Engineer: What is the target?

Analyst: An integrase from Streptomyces, possibly just one domain of it.

Engineer: The binder is a nanobody, and both chains are numbered sequentially, without an antibody scheme.

Target: MRFHPFPDDLVTAQRSWTATYEELAHPHATSTTLLRRRLLRLSVQLHFHPYWAHPRPAAGRAELRQLVREQRASRGRTA

Starting nanobody: QVQLQESGGGLVQAGGSLRLSCAASGRPLSTLSVGWFRQAPGKEREFVAAVLKDINGTYNADSVKGRFTISRDNAKNTVSLQMNSLKPEDTAVYYCAAEDDDEGRGRSKLYWGQGTQVTVSS

Structure prediction before any mutation:
Amino acid sequence: MRFHPFPDDLVTAQRSWTATYEELAHPHATSTTLLRRRLLRLSVQLHFHPYWAHPRPAAGRAELRQLVREQRASRGRTA
Amino acid sequence: QVQLQESGGGLVQAGGSLRLSCAASGRPLSTLSVGWFRQAPGKEREFVAAVLKDINGTYNADSVKGRFTISRDNAKNTVSLQMNSLKPEDTAVYYCAAEDDDEGRGRSKLYWGQGTQVTVSS
Repeated sequence: MRFHPFPDDLVTAQRSWTATYEELAHPHATSTTLLRRRLLRLSVQLHFHPYWAHPRPAAGRAELRQLVREQRASRGRTA
Repeated sequence: QVQLQESGGGLVQAGGSLRLSCAASGRPLSTLSVGWFRQAPGKEREFVAAVLKDINGTYNADSVKGRFTISRDNAKNTVSLQMNSLKPEDTAVYYCAAEDDDEGRGRSKLYWGQGTQVTVSS
């Protein structure tokens, strides 16, 4: 795993957001009201996380999104 | 740099209403995600309601659903929280927060106001 500066709960929230977004995109998705509410709750966690209150956080929201994208891409690869 | 100032707190009877306002300087609130949080004595700060930038929706905590409404006024550069059917358990200091997701610079920043007291008597 790559080293990153983010707290574990922040990475988990971003990963869950991405997974929920993908679940909503599936044809014939069910429970769409619950999934949309989950996305909003996770968005609140991501936007208002205490990590962003530091005077100089080591990395920002774009780096967090990129980290999760890279983690998902590497899990999908086979040698 | 964003500076936030809350107003509209006070003492109100249970069942009553209050409208809180969060005024901003430094940046248009339309470019930020804005939320209301509250903290009662001896408790952790908890989320109340938010309007997220670039979406046409709001999100409320379950404990205030149907009673509180968040709204944004871009002309006044304010975000308001209309609080109806107030209960004693709503008694807290209410804080406005704004998050500047400075994409492309690697610096995200969360700003807090100083808070406004809401006291709901039975």

Where is the site?

Analyst: On a mostly helical surface, where the target presents L40, V44, H47, F48 and W52, flanked by arginines such as R37, R41, R61 and R65. The structures and the effects of every substitution are computed, not measured. Each step is compared with the incumbent, the best design so far.

Engineer: The first step pairs A50->R in CDR2 with S108->D in CDR3. A50 rests on the target's F48, while S108 touches its W52 and hydrogen-bonds to its R61 backbone. True or false: this would favor binding.

Analyst: False; it is predicted to disfavor binding strongly. No reliable pose emerges. Both substitutions put charge beside aromatic rings, which may be costly, but their effects can't be separated.

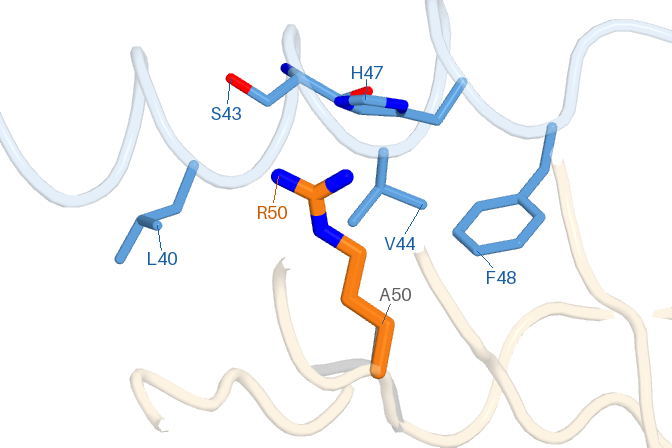
A50->R laid onto the earlier pose near target V44, H47 and F48, with the old side chain gray, the new one orange and target residues blue. The close-ups each come from a single predicted structure, whose polar contacts are dashed; the text follows the consensus of the predictions, so the two can differ.

Engineer: Take L52->G with L110->P. L52 in CDR2 contacts the target's H47. L110 in CDR3 lies against its F48, W52 and A53, with a backbone hydrogen bond to that W52. Should I expect a boost?

Analyst: No, expect a steep decline. The binder's placement becomes uncertain. Glycine removes a side chain and proline cannot donate a backbone hydrogen bond, so either could be responsible.

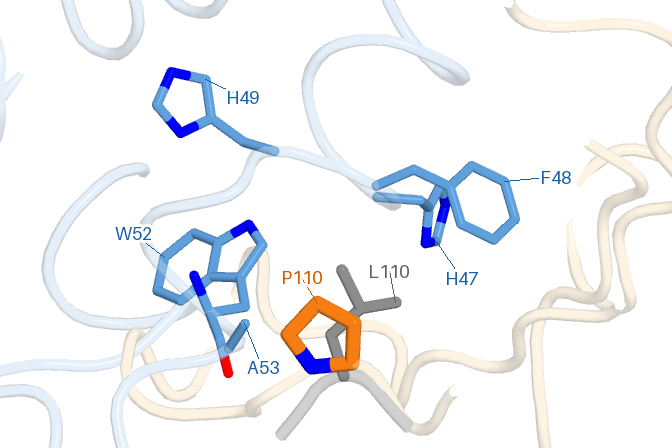
L110->P laid onto the earlier pose, with target F48, W52 and A53.

Engineer: E103 in CDR3 forms a salt bridge with the target's R65. Is E103->S likely to gain or lose affinity?

Analyst: Likely neither; predicted affinity holds. Serine makes no lasting contact, so the bridge seems dispensable, perhaps because the binder's D101 also pairs with R65 in the incumbent.

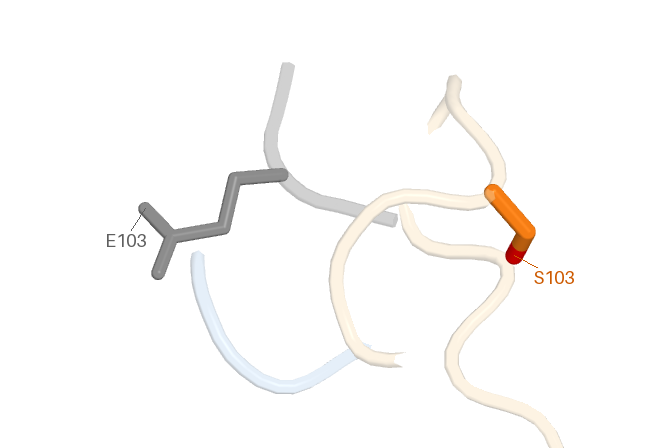
E103->S, with the old binder laid onto the new pose and no target residue close enough to draw.

Engineer: Consider G35->D with S108->Y. G35 in CDR1 only grazes the target's F48, and S108 has its contacts with the target's W52 and R61. Does this variant gain or lose affinity?

Analyst: It loses a great deal of predicted affinity, and has no dependable pose. A charge near F48 or a bulky ring near W52 could explain that, though neither is isolated.

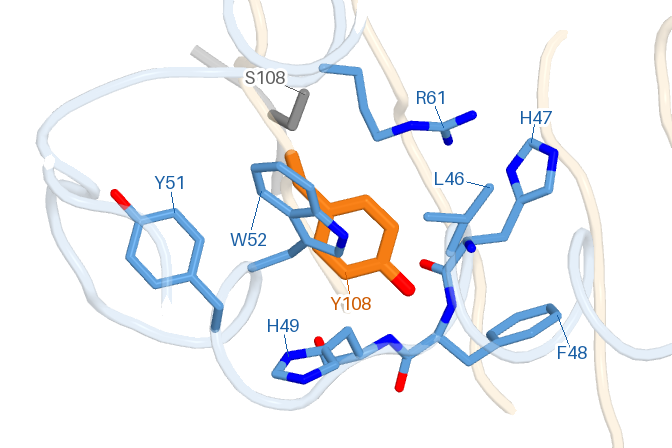
S108->Y laid onto the earlier pose, with target H47, F48, W52 and R61.

Engineer: V34 in CDR1 just brushes the target's F48. Is V34->A beneficial, detrimental or neutral?

Analyst: Neutral, by prediction. Alanine keeps the same faint contact, suggesting that the valine side chain adds little to the interface. The incumbent stays.

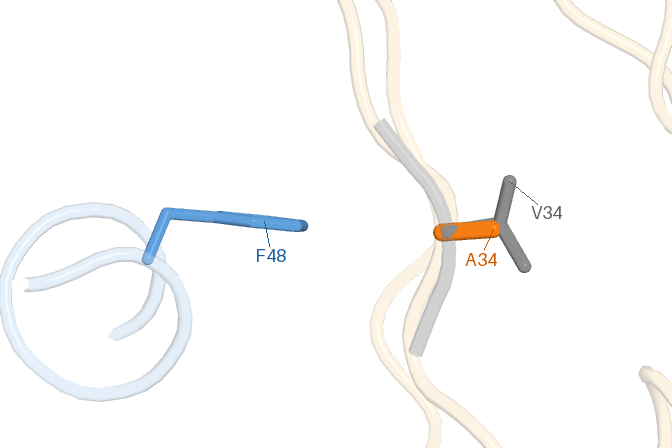
V34->A beside target F48.

Engineer: Now combine V34->A, at that same marginal contact, with Y59->L. Y59 in CDR2 spreads over the target's R37, L40, R41 and V44. How does the pair rank against the incumbent?

Analyst: About level in predicted binding, so neither is kept. L59 reaches only L40 and R41, while the binder's L52 picks up the target's L40. Since V34->A is neutral alone, the tyrosine ring seems replaceable by a smaller hydrophobic group.

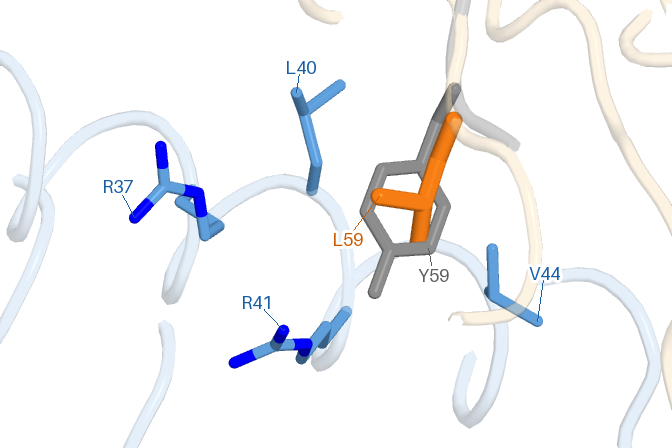
Y59->L among target R37, L40, R41 and V44.

Engineer: G35->A comes with A97->L. G35 skims the target's F48, and A97 in CDR3 sits against it. True or false: these would favor binding.

Analyst: False; modelled binding is far worse, with no trustworthy pose. Both add bulk around the same ring without adding charge, so crowding is plausible. Which one matters more is unresolved.

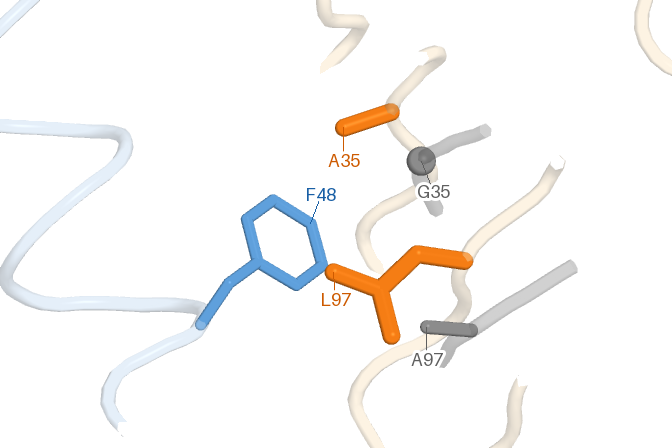
A97->L and G35->A around target F48.

Engineer: L110->R changes the leucine that lies against the target's F48, W52 and A53. Should I expect it to boost binding?

Analyst: No, expect a large decline. The complex has no convincing arrangement. Arginine can still make a backbone hydrogen bond, so the likely problem is a long, charged side chain where leucine fits a hydrophobic patch.

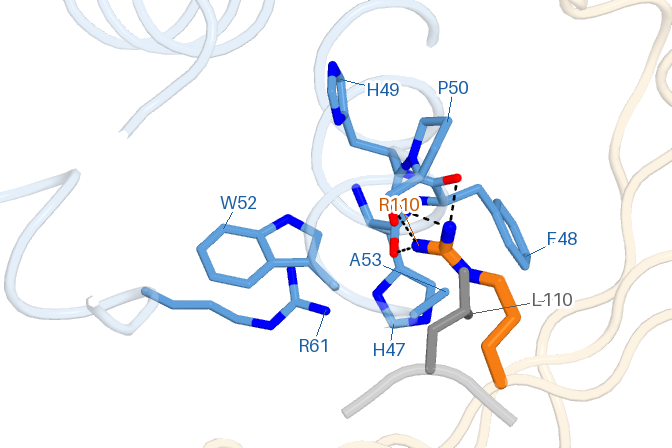
L110->R with target F48, W52, A53 and R61.

Engineer: The binder's L52 leans on the target's H47. Assess whether L52->I is likely to gain or lose affinity.

Analyst: Likely to gain predicted affinity, and it becomes the incumbent. I52 keeps H47 and adds the target's L40, S43 and V44. Isoleucine is the same size as leucine but branches nearer the backbone, which may fit this helix face better.

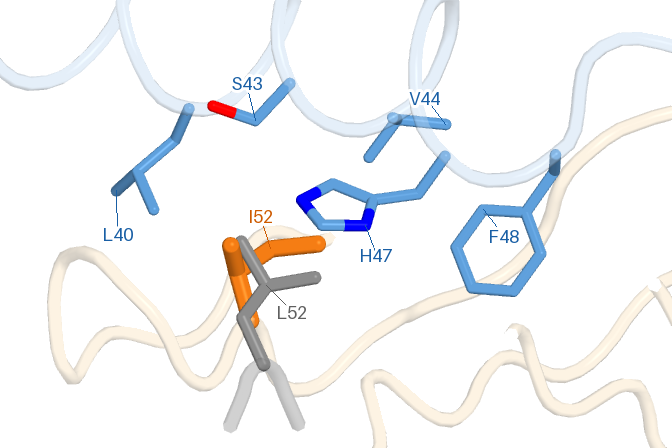
L52->I with target L40, S43, V44 and H47.

Engineer: A50 presents its methyl group to the target's F48. Does A50->L gain or lose affinity against the incumbent?

Analyst: It loses predicted affinity heavily, and no pose is well supported. Leucine is chemically suited to a phenyl ring, so size is the probable obstacle. That would also fit the earlier variant with arginine here.

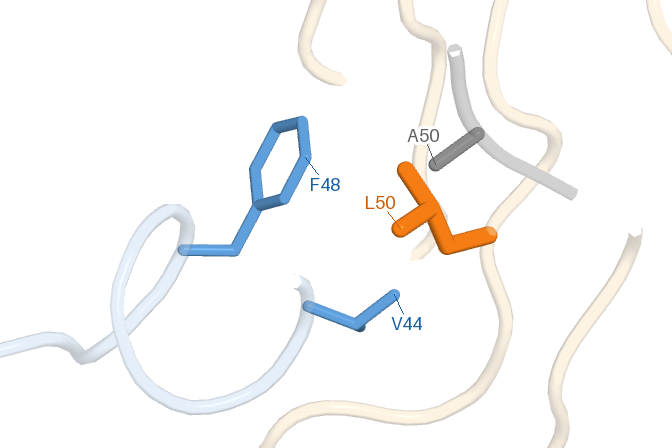
A50->L near target V44 and F48.

Engineer: In the incumbent, Y59 touches the target's L40, R41 and V44. Choose a label for Y59->W: beneficial, detrimental or neutral.

Analyst: Detrimental, in the prediction. Tryptophan keeps those contacts and adds the target's R37, so the contacts don't explain the decline. With leucine tolerated earlier, the larger ring may simply sit less comfortably.

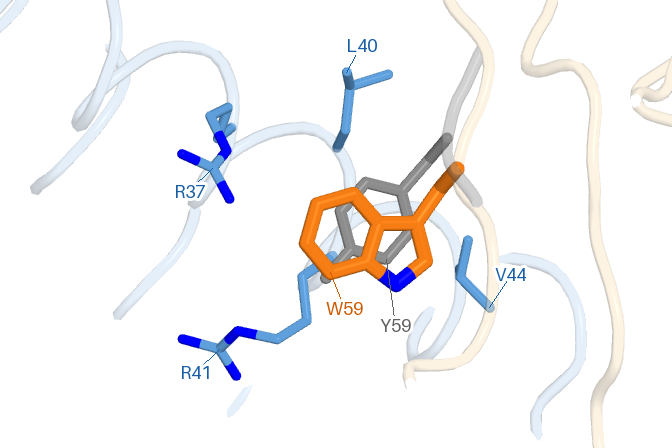
Y59->W among target R37, L40, R41 and V44.

Engineer: L29 in CDR1 has no persistent contact with the target. Where does L29->V rank?

Analyst: Level with the incumbent in predicted binding. Valine stays clear of the target too, so a conservative change here probably has little to act on.

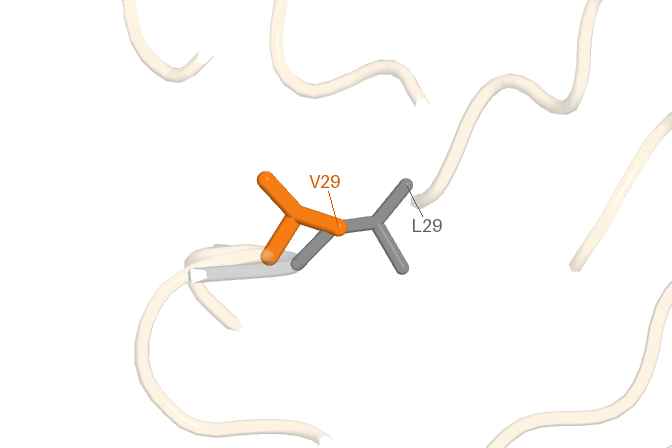
L29->V, with no target residue close enough to draw.

Engineer: T58 in CDR2 lightly touches the target's L40. True or false: T58->L would favor binding.

Analyst: False; predicted binding is essentially unaffected. Leucine makes the same light contact, so the extra hydrophobic surface apparently goes unused. A salt bridge between the binder's E103 and the target's R65 reappears without evident benefit.

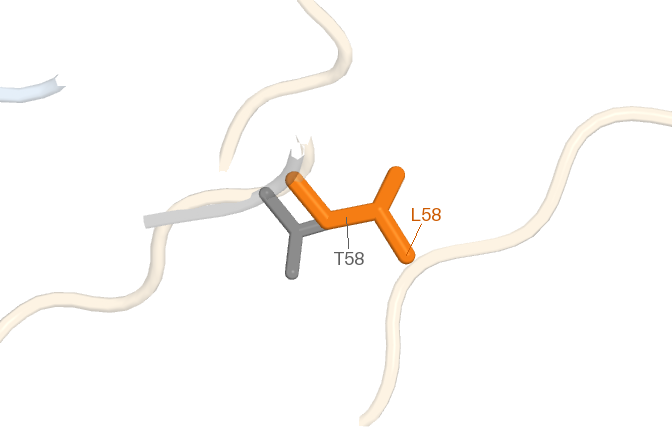
T58->L, with no target residue near enough to show.

Engineer: I55 in CDR2 nestles against the target's L39 and L40, and its backbone hydrogen-bonds to the target's R36. Should I expect a boost from I55->L?

Analyst: No, expect no change. Leucine preserves all of that, suggesting this spot accepts either branching pattern. The incumbent still differs from the start only by L52->I.

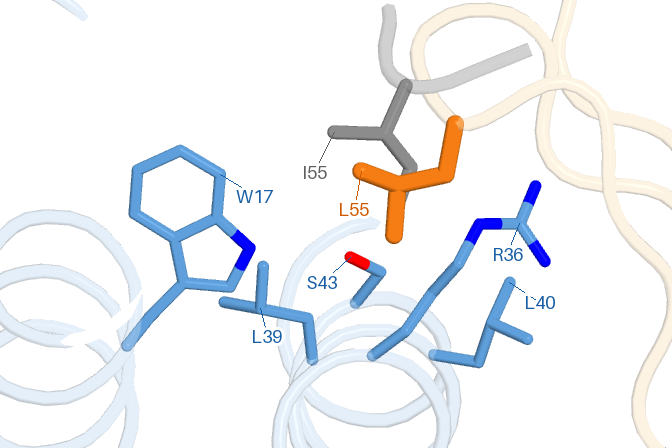
I55->L with target R36, L39 and L40.

Engineer: Take N56->D with E99->Y. N56 in CDR2 grazes the target's R36. E99 in CDR3 touches and hydrogen-bonds to the target's H47, and forms a salt bridge with its R61. Is affinity likely to rise or fall?

Analyst: It is predicted to rise, and both substitutions enter the incumbent. Y99 lies against the target's H47 and W52 and hydrogen-bonds to R61, while D56 only brushes the target's L40. The binder's I52 loses H47, and its D54 gives up a hydrogen bond to H47 and a salt bridge with R61. Aromatic packing may outweigh those losses, but the tyrosine isn't tested alone and can't take sole credit.

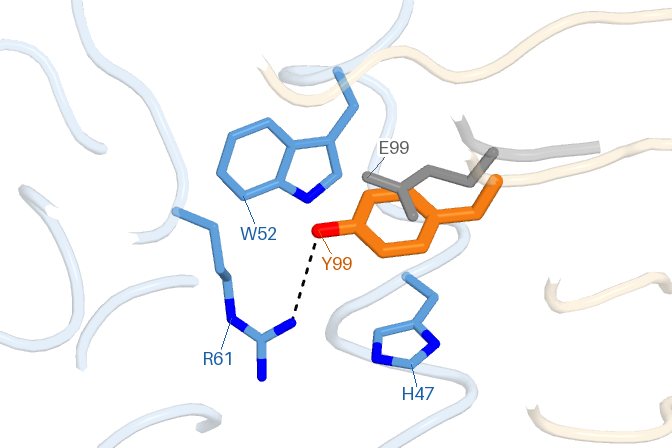
E99->Y with target H47, W52 and R61.

Engineer: Consider A50->K with G57->Q. A50 rests on the target's F48, and G57 in CDR2 is in faint contact with its L40. Does this gain or lose affinity?

Analyst: It loses much of its predicted affinity, with no credible pose, so the incumbent stands. Lysine fits the pattern of large residues faring badly at binder position 50, though replacing the flexible glycine could also contribute.

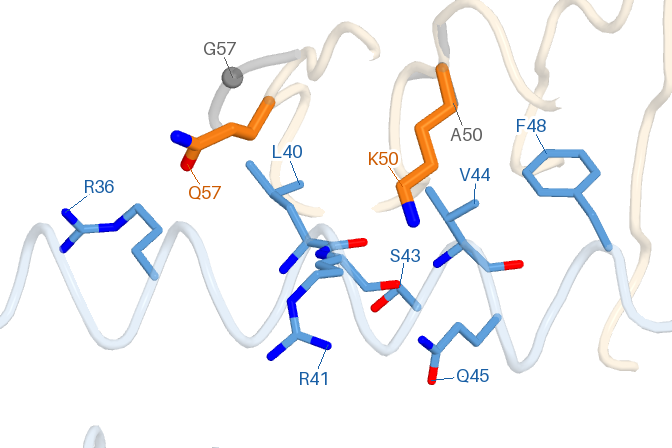
A50->K and G57->Q laid onto the earlier pose, with target L40, V44 and F48.

Engineer: Which design is best overall?

Analyst: The one carrying L52->I, N56->D and E99->Y. Its predicted binding is far better than the start's, though confidence in the modelled interface is only moderate.

Final nanobody: QVQLQESGGGLVQAGGSLRLSCAASGRPLSTLSVGWFRQAPGKEREFVAAVIKDIDGTYNADSVKGRFTISRDNAKNTVSLQMNSLKPEDTAVYYCAAYDDDEGRGRSKLYWGQGTQVTVSS

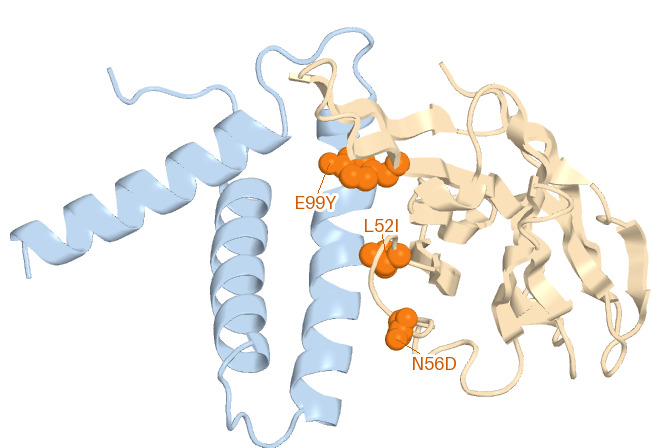
The final complex, with the target pale blue, the binder pale orange and side chains that differ from the start as orange spheres.

Engineer: What does this target want from a binder?

Analyst: The predictions favor a snug, nonpolar fit around the target's F48, supplied by the binder's F37, A50, A97 and L110. They favor alanine at 50 and leucine at 110, whose backbone also bonds to the target's W52. Small residues look safest at binder positions 35, 97 and 108, though that evidence comes from paired substitutions.

Along the target's L39 to V44, they favor hydrophobic side chains on the binder: isoleucine at 52, isoleucine or leucine at 55, and tyrosine or leucine at 59, with framework F47 meeting V44. The binder's Y99, favored together with D56, spans the target's H47, W52 and R61. Binder S33 hydrogen-bonds to H47, and D101 pairs with the target's R61 and R65, though neither is varied, while E103's charge appears optional.

What the predictions disfavor is added bulk or charge around the target's F48 and W52, and tryptophan at binder position 59.